A surface that mixes exposed aromatic rings with charged side chains poses a double problem for a binder, which has to cover the rings with nonpolar groups while leaving the neighbouring charges access to water or a polar partner. The target here, a bacterial gamma-glutamylcyclotransferase AIG2-like domain-containing protein, presented such a surface. All structures and outcomes below are computer predictions, and none was measured in the laboratory.

Target sequence: MLYFAYGSNMDWEQMRQRCPSAKFVSIAKLKDYRFAIARTSHSRGCGSAGVLPQAGANVWGIVYEIDAKDFGPLDAAEDFVPGRGKNSYTRRECTVYADGDEGKTFLVSLYFPEVEENPPLPNAEYKRLIVGGARHWRLPQGYVVELERMKVAKDGKGRIRR

Starting design, a minibinder of 89 residues: MSKEEMIEELEEILEILKEGEDPLIDAFLKIVRLENAVDKRLKEEGGKSEKLKKIYKLLWKAEISAFKPGSEPDDVEFIVKDILEIVKA

A model of the two together, with the target as the first chain:
Amino acid sequence: MLYFAYGSNMDWEQMRQRCPSAKFVSIAKLKDYRFAIARTSHSRGCGSAGVLPQAGANVWGIVYEIDAKDFGPLDAAEDFVPGRGKNSYTRRECTVYADGDEGKTFLVSLYFPEVEENPPLPNAEYKRLIVGGARHWRLPQGYVVELERMKVAKDGKGRIRR
Amino acid sequence: MSKEEMIEELEEILEILKEGEDPLIDAFLKIVRLENAVDKRLKEEGGKSEKLKKIYKLLWKAEISAFKPGSEPDDVEFIVKDILEIVKA
Repeated sequence: MLYFAYGSNMDWEQMRQRCPSAKFVSIAKLKDYRFAIARTSHSRGCGSAGVLPQAGANVWGIVYEIDAKDFGPLDAAEDFVPGRGKNSYTRRECTVYADGDEGKTFLVSLYFPEVEENPPLPNAEYKRLIVGGARHWRLPQGYVVELERMKVAKDGKGRIRR
Repeated sequence: MSKEEMIEELEEILEILKEGEDPLIDAFLKIVRLENAVDKRLKEEGGKSEKLKKIYKLLWKAEISAFKPGSEPDDVEFIVKDILEIVKA
């Protein structure tokens, strides 16, 4: 089964811990969406990534092949319960384009956020997972530069100065 | 993937680690693809080859070493050389 990761699951170490069956298939493009910090992640204590509809924009990510049984841990990590009325993220199927080639499609599962109007900023650790994954899998350089511009909450260096 | 193909891929990975422009990232991508090929062959043989299991485990170590911040090409190179010896044996 195919899964499209555009957020912190682009970090290979995190992905293999959550889904031991994960195999890298391809980088891919989700057309007509933009990357955004879309909501609060209560487990991380900061803003977390989502994809929002936007004509002409693209989200780049990783297509993994995973065993069906590993969707349980993914659903749990995204706070998604099938059939529940309120979820932080909802898993749906979409078409993505292998290496951005619109002649090569994958039908993938991915997680869409329940969008908040004014989400909190992500923290530095969360950004590191996303940017590090994007760099190591060689997402397009221009897209990686845009991810590197992600604003983060002030780090802890000033937290104890009195 | 044949024994000879594995040797060629491992030798290319070593060359990237020694002389590559972006040695850790370039090696990482090739190691992940080689791991996928080894896993496919292991499954095709019923999962029984202790040699392929050992190669798979070491490929996993090598890719994590190449991925982690602060790693150096030599750290990955030592693991890849161990794999190459096992493949040639």

The target's site included W12, E13, R16, H136 and W137 on helices, K23 and F24 on a strand, and D11, P20 and R138 in loops. The binder met it mainly with two helices. Helix 2 laid I25, F28, L29 and V32 across the target's aromatic residues, with acidic side chains reaching for the target's R138, R16 and K23. Helix 3 brought W60, E63 and F67 to the region around the target's W12 and R16.

In the first round, when I25F and L29F were put into the binder, predicted affinity fell sharply. Both positions lay on helix 2, where I25 had rested against the target's H136 and R138, and L29 against W137 and R138. The variant had no reliable docked structure. Two rigid rings may have crowded this patch, though the round could not separate their effects.

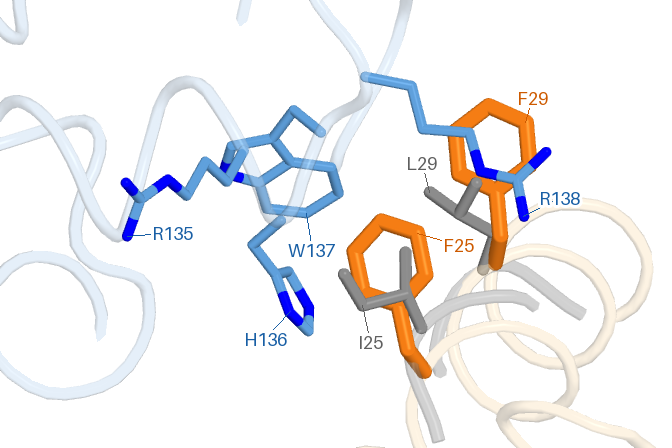
I25F and L29F near target H136, W137 and R138, with old side chains in gray, new ones in orange and target residues in blue. The close-ups each come from a single predicted structure, whose polar contacts are dashed; only those that persist from model to model count as bonds in the text.

After L29Y and D39Q in round two, the binder was predicted to bind far more loosely than the starting design, and could not be placed on the target with confidence. Tyrosine brought a ring and a hydroxyl to the leucine's position beside the target's W137. Further along helix 2, glutamine removed the charge that had paired D39 with the target's K23. Either change could have been costly.

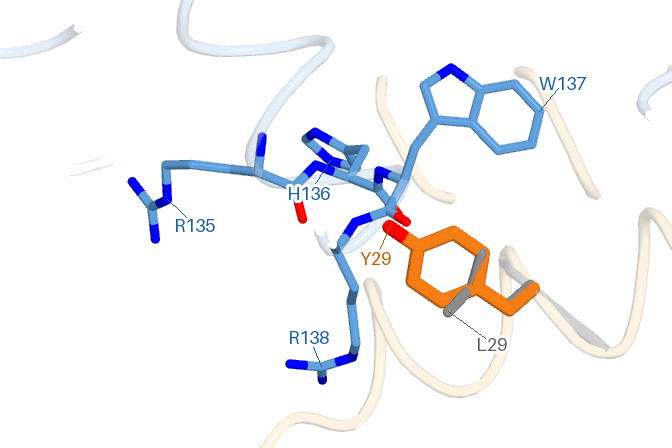
L29Y laid onto the earlier design's pose, near target H136, W137 and R138.

In round three, the model estimated that D39Y with W60Y greatly diminished binding. The binder's D39 had formed a salt bridge with the target's K23, which tyrosine cannot do, and W60 on helix 3 had lain against the target's R16. With no dependable complex to inspect, the loss could not be assigned to either substitution.

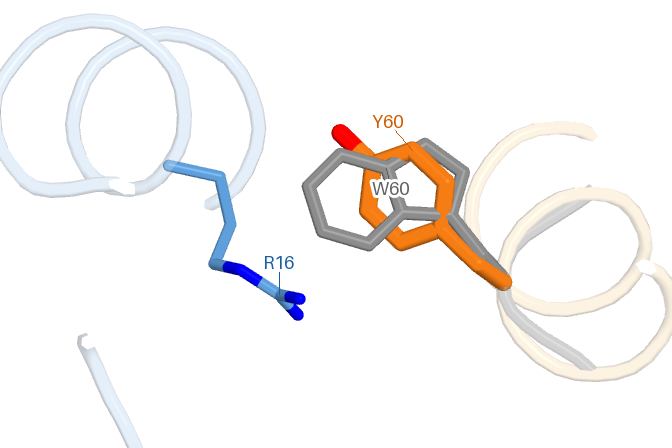
W60Y laid onto the earlier design's pose, beside target R16.

With D26K in round four, the binder was expected to bind the target much worse. D26, on helix 2, had formed a salt bridge with the target's R138, and the variant found no convincing pose. Because this substitution came alone, it gave a clear reading: the likely cause was that a positive charge now faced the arginine where a negative one had attracted it.

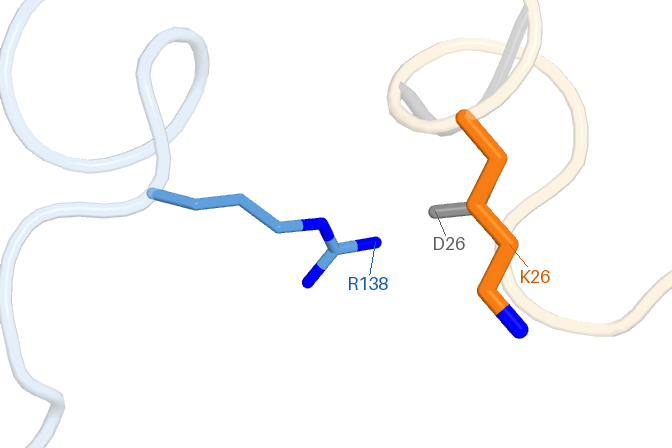
D26K laid onto the earlier design's pose, beside target R138.

When I25L and E63R went into the binder in round five, computed affinity dropped steeply. E63, on helix 3, had packed against and hydrogen-bonded to the target's W12 while pairing with R16. An arginine there would set like charges side by side, a plausible reason why no settled complex emerged, although the reshaped side chain at binder position 25 may also have contributed.

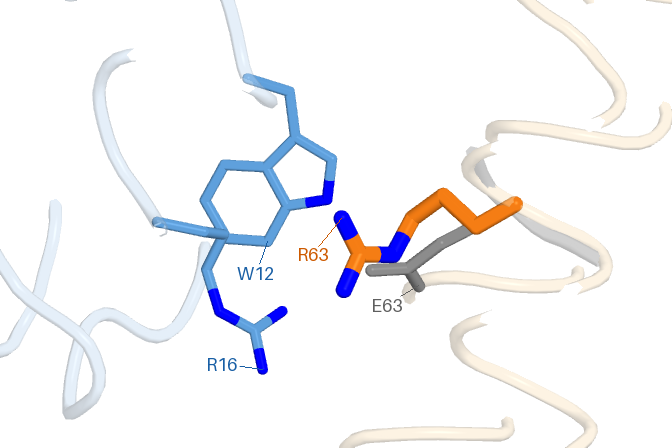
E63R laid onto the earlier design's pose, near target W12 and R16.

After D22E and L29V in round six, binding was predicted to be far looser, again without a trustworthy pose. Glutamate kept the charge of the binder's loop residue D22, a partner of the target's R138, but carried it further out. Valine is shorter than leucine and branches next to the backbone, so it may have fallen short of the target's W137. Neither was tested separately.

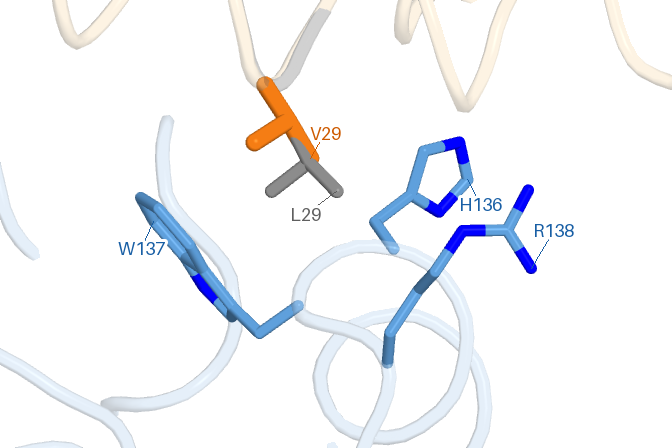
L29V laid onto the earlier design's pose, near target H136, W137 and R138.

In round seven, the model estimated that I64L boosted binding. The isoleucine on helix 3 had only grazed the target's W12, whereas the leucine packed against the target's E13. Moving the branch point outward probably let the side chain reach the glutamate's nonpolar stem, and leucine also suits a helix better. I64L was carried forward in the best design so far.

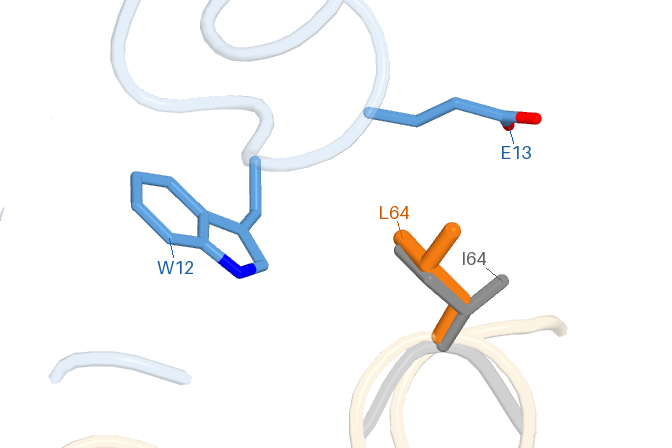
I64L beside target W12 and E13.

With L29K in round eight, the binder was expected to bind much worse than the best design so far, and its placement on the target became uncertain. The leucine had covered part of the target's W137 and R138. Lysine presumably brought an unwelcome charge onto that nonpolar contact, close to an arginine of the same sign.

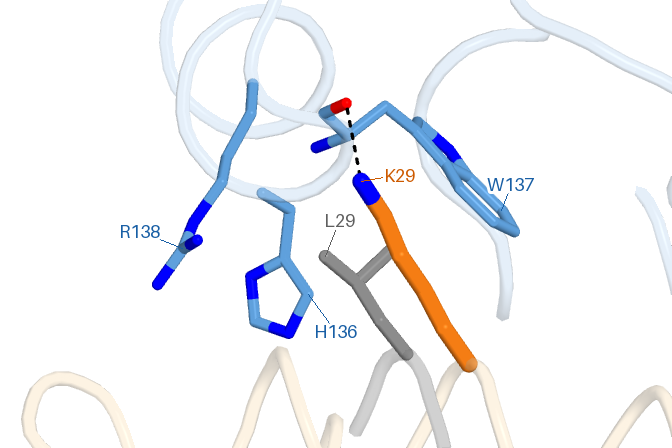
L29K near target H136, W137 and R138.

When L29R and E63Q were introduced in round nine, predicted affinity fell a long way. No credible complex was obtained. Arginine put a positive charge at binder position 29, as lysine had, and glutamine gave up the charge that E63 had offered the target's R16. The lysine result suggested that L29R could suffice to explain the loss, so little was learned about E63Q.

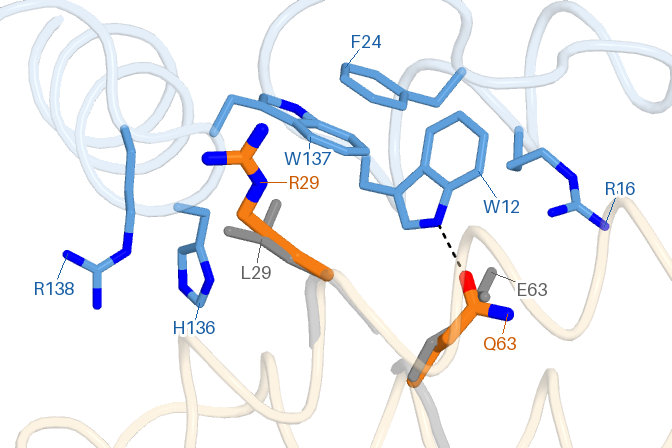
L29R and E63Q with target W12, R16, F24, H136, W137 and R138.

After P69E in round ten, the binder was predicted to bind tighter. The proline, in the loop after helix 3, had made no lasting contact with the target, and the glutamate only brushed the target's R128. So faint a contact hardly explained the gain, though longer-range attraction or a freer loop might have helped. P69E joined I64L in the best design so far.

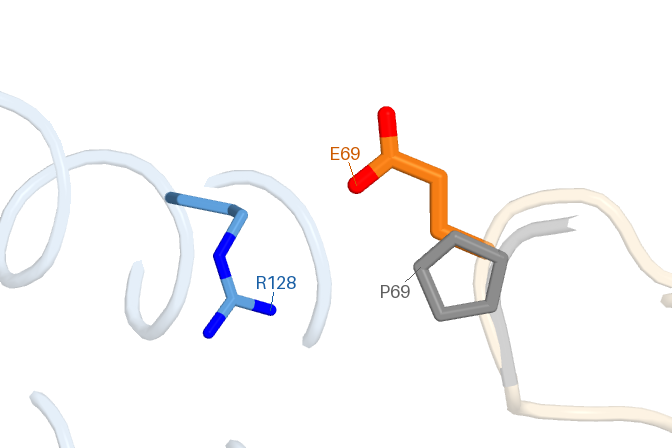
P69E near target R128.

In round eleven, the model estimated that L29F, this time alone, greatly diminished binding. The ring kept the leucine's contacts with the target's W137 and R138 and reached F24 as well, but the binder's I25 lost its packing against the target's H136. The bulkier side chain may have pushed helix 2 out of position. Touching more of the target did not amount to fitting it better.

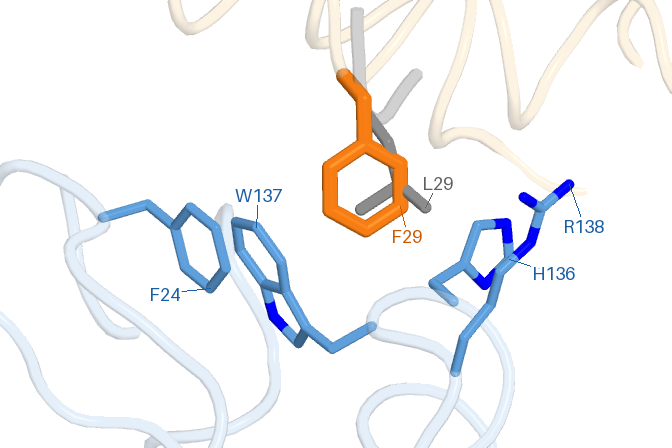
L29F among target F24, H136, W137 and R138.

With L29M and F67Y in round twelve, the binder was expected to bind about equally well. Methionine stayed on the target's W137 and exchanged R138 for F24, probably accommodated because it is nonpolar and flexible. On helix 3, tyrosine retained F67's packing against the target's D11, W12 and H136. It gained hydrogen bonds to D11 and the backbone of W12, while the binder's backbone hydrogen bond to H136 disappeared. The two substitutions could have been neutral or have offset each other, and neither was kept.

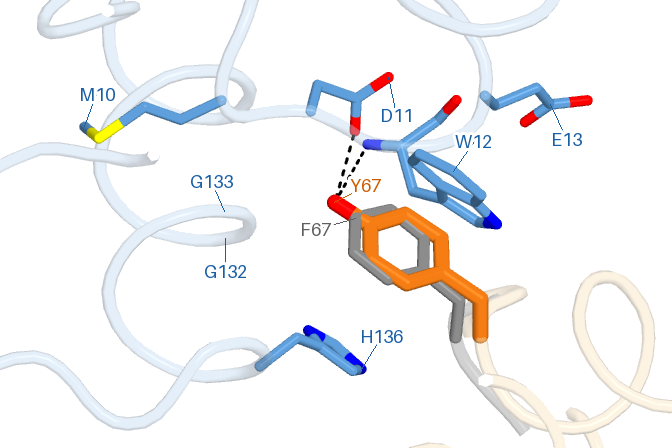
F67Y near target D11, W12 and H136.

When E35H and L64A were put into the binder in round thirteen, computed affinity fell. On helix 2, E35 had formed a salt bridge with the target's R16, whereas histidine made no steady contact. Alanine gave up L64's packing on the target's E13 and scarcely reached R16, and the binder's E63 no longer packed against the target's W12. Both substitutions removed an interaction, so they may have shared the cost.

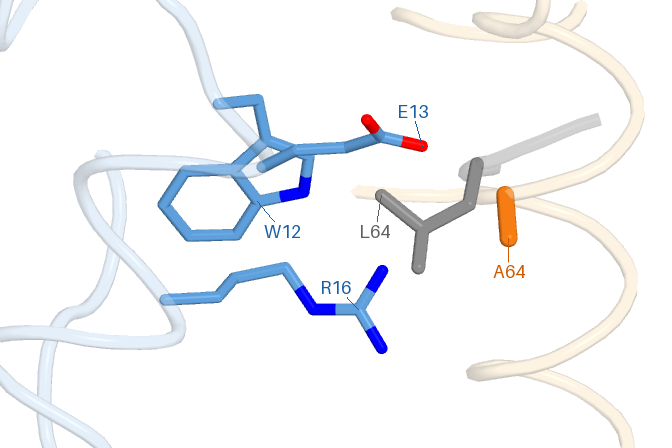
L64A near target W12, E13 and R16.

After E63T and F78A in round fourteen, the binder was predicted to bind far tighter. Threonine kept the hydrogen bond and packing with the target's W12 but gave up the salt bridge to R16. A small, uncharged polar group may sit more comfortably against the tryptophan, since burying a carboxylate is costly and the binder's E35 could still serve the arginine. Position 78, on helix 4, made no steady contact before or after, but an indirect effect through the binder's fold could not be excluded. The pair shared the credit and both were carried forward.

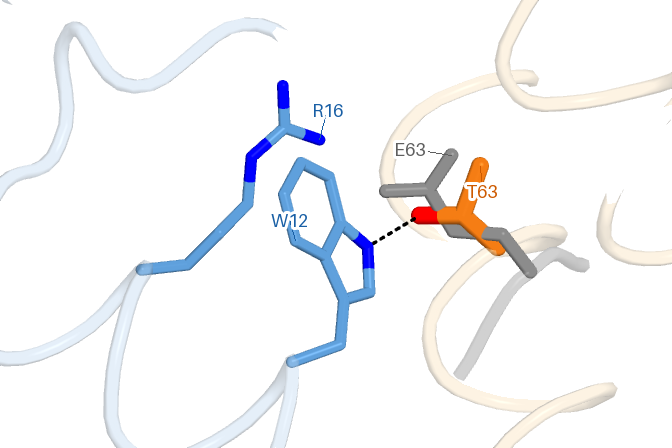
E63T beside target W12 and R16.

In round fifteen, the model estimated that I25V left binding essentially unchanged. Valine packed against the target's H136 and R138 just as isoleucine had, which suggested that the extra carbon contributed little. The best design so far kept I25.

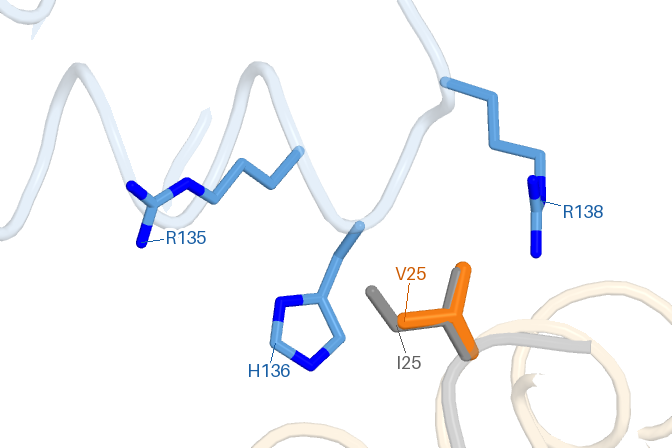
I25V near target R135, H136 and R138.

With W60Y and F67W in round sixteen, the binder was expected to bind better. W60 had by now been packing on the target's R16 and P20; tyrosine stayed on R16 and hydrogen-bonded to the backbone of P20. At position 67, tryptophan kept the packing on the target's D11, W12, G133 and H136, extended it to W137, and hydrogen-bonded to D11, though the backbone bond to H136 was lost. Helix 2 adjusted too: V32 gained the target's W12, I25 and L29 left R138, and F28 left H136.

Rings that also donate hydrogen bonds seemed to suit this mixed surface, but neither substitution was isolated. The result also hinted that D39Y had been the liability in round three, although the surrounding design had changed since then. W60Y and F67W were both kept.

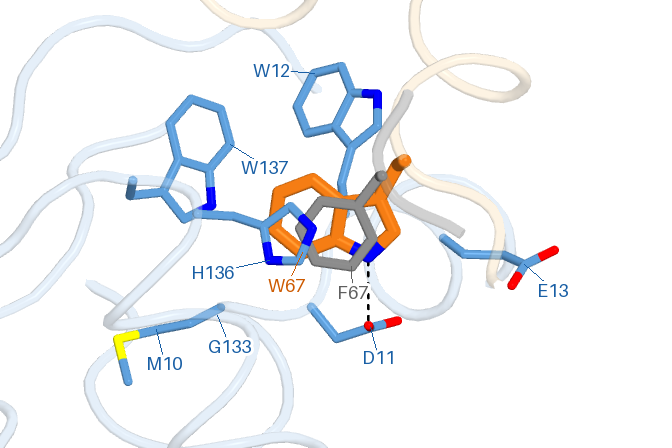
F67W among target D11, W12, G133, H136 and W137.

When N36A and K43E were made on helix 2 in round seventeen, predicted affinity held. Alanine lost N36's hydrogen bond to the backbone of the target's F24 and only skimmed K23 and F24. Glutamate removed a positive charge from beside the target's K23 but made little contact itself, and the binder's L64 regained packing on the target's E13. Relief of repulsion may have balanced the lost hydrogen bond. Neither substitution was kept.

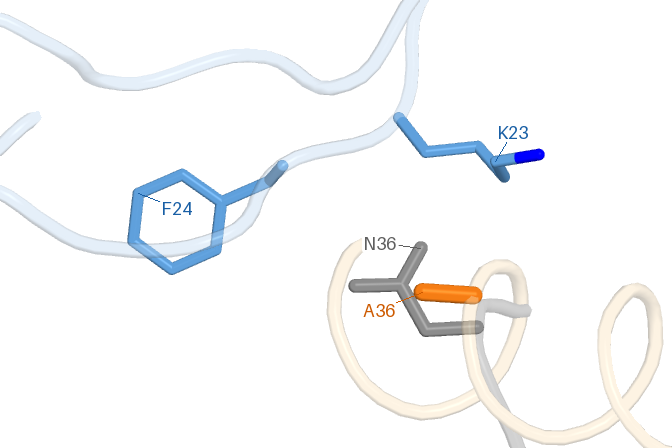
N36A beside target K23 and F24.

The best design overall came from round sixteen and carried W60Y, E63T, I64L, F67W, P69E and F78A. It was predicted to bind far better than the starting design, with a confidently modelled interface in which T63 hydrogen-bonded to the target's R16 as well as W12.

Final design: MSKEEMIEELEEILEILKEGEDPLIDAFLKIVRLENAVDKRLKEEGGKSEKLKKIYKLLYKATLSAWKEGSEPDDVEAIVKDILEIVKA

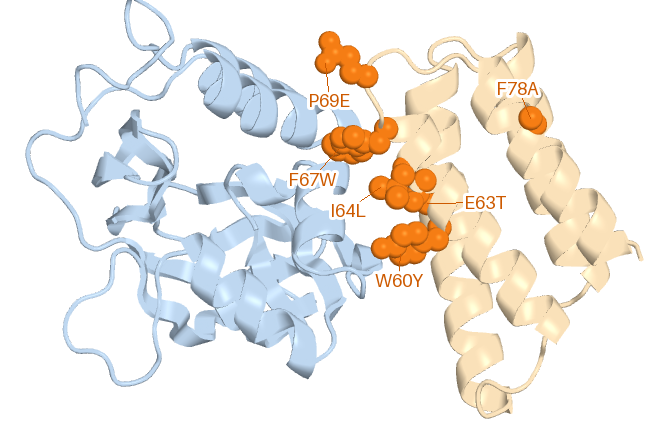
The whole final complex, with the target pale blue, the binder pale orange and side chains that differ from the start as orange spheres.

Taken together, the predictions favored a nonpolar face on helix 2, with the binder's I25, F28, L29 and V32 covering the target's H136, W137, W12 and F24. Position 25 accepted valine, while position 29 called for leucine or possibly methionine. Around that face they favored acidic side chains: D22 and D26 for the target's R138, E35 for R16 and D39 for K23, with the firmest evidence for D26. On helix 3 they favored, as parts of paired substitutions, tyrosine at 60 against the target's R16 and P20, a small hydroxyl-bearing side chain at 63 beside W12, and tryptophan at 67 spanning D11 to W137. Leucine at 64 and glutamate at 69 each helped in the model, although neither made a firm contact in the final complex.

The predictions argued most directly against a positive charge at binder position 26 or 29 and against a bulky ring at 29. Less certainly, since these came with other substitutions, they also disfavored valine at 29, arginine at 63 and the loss of the acid at 35 or 39.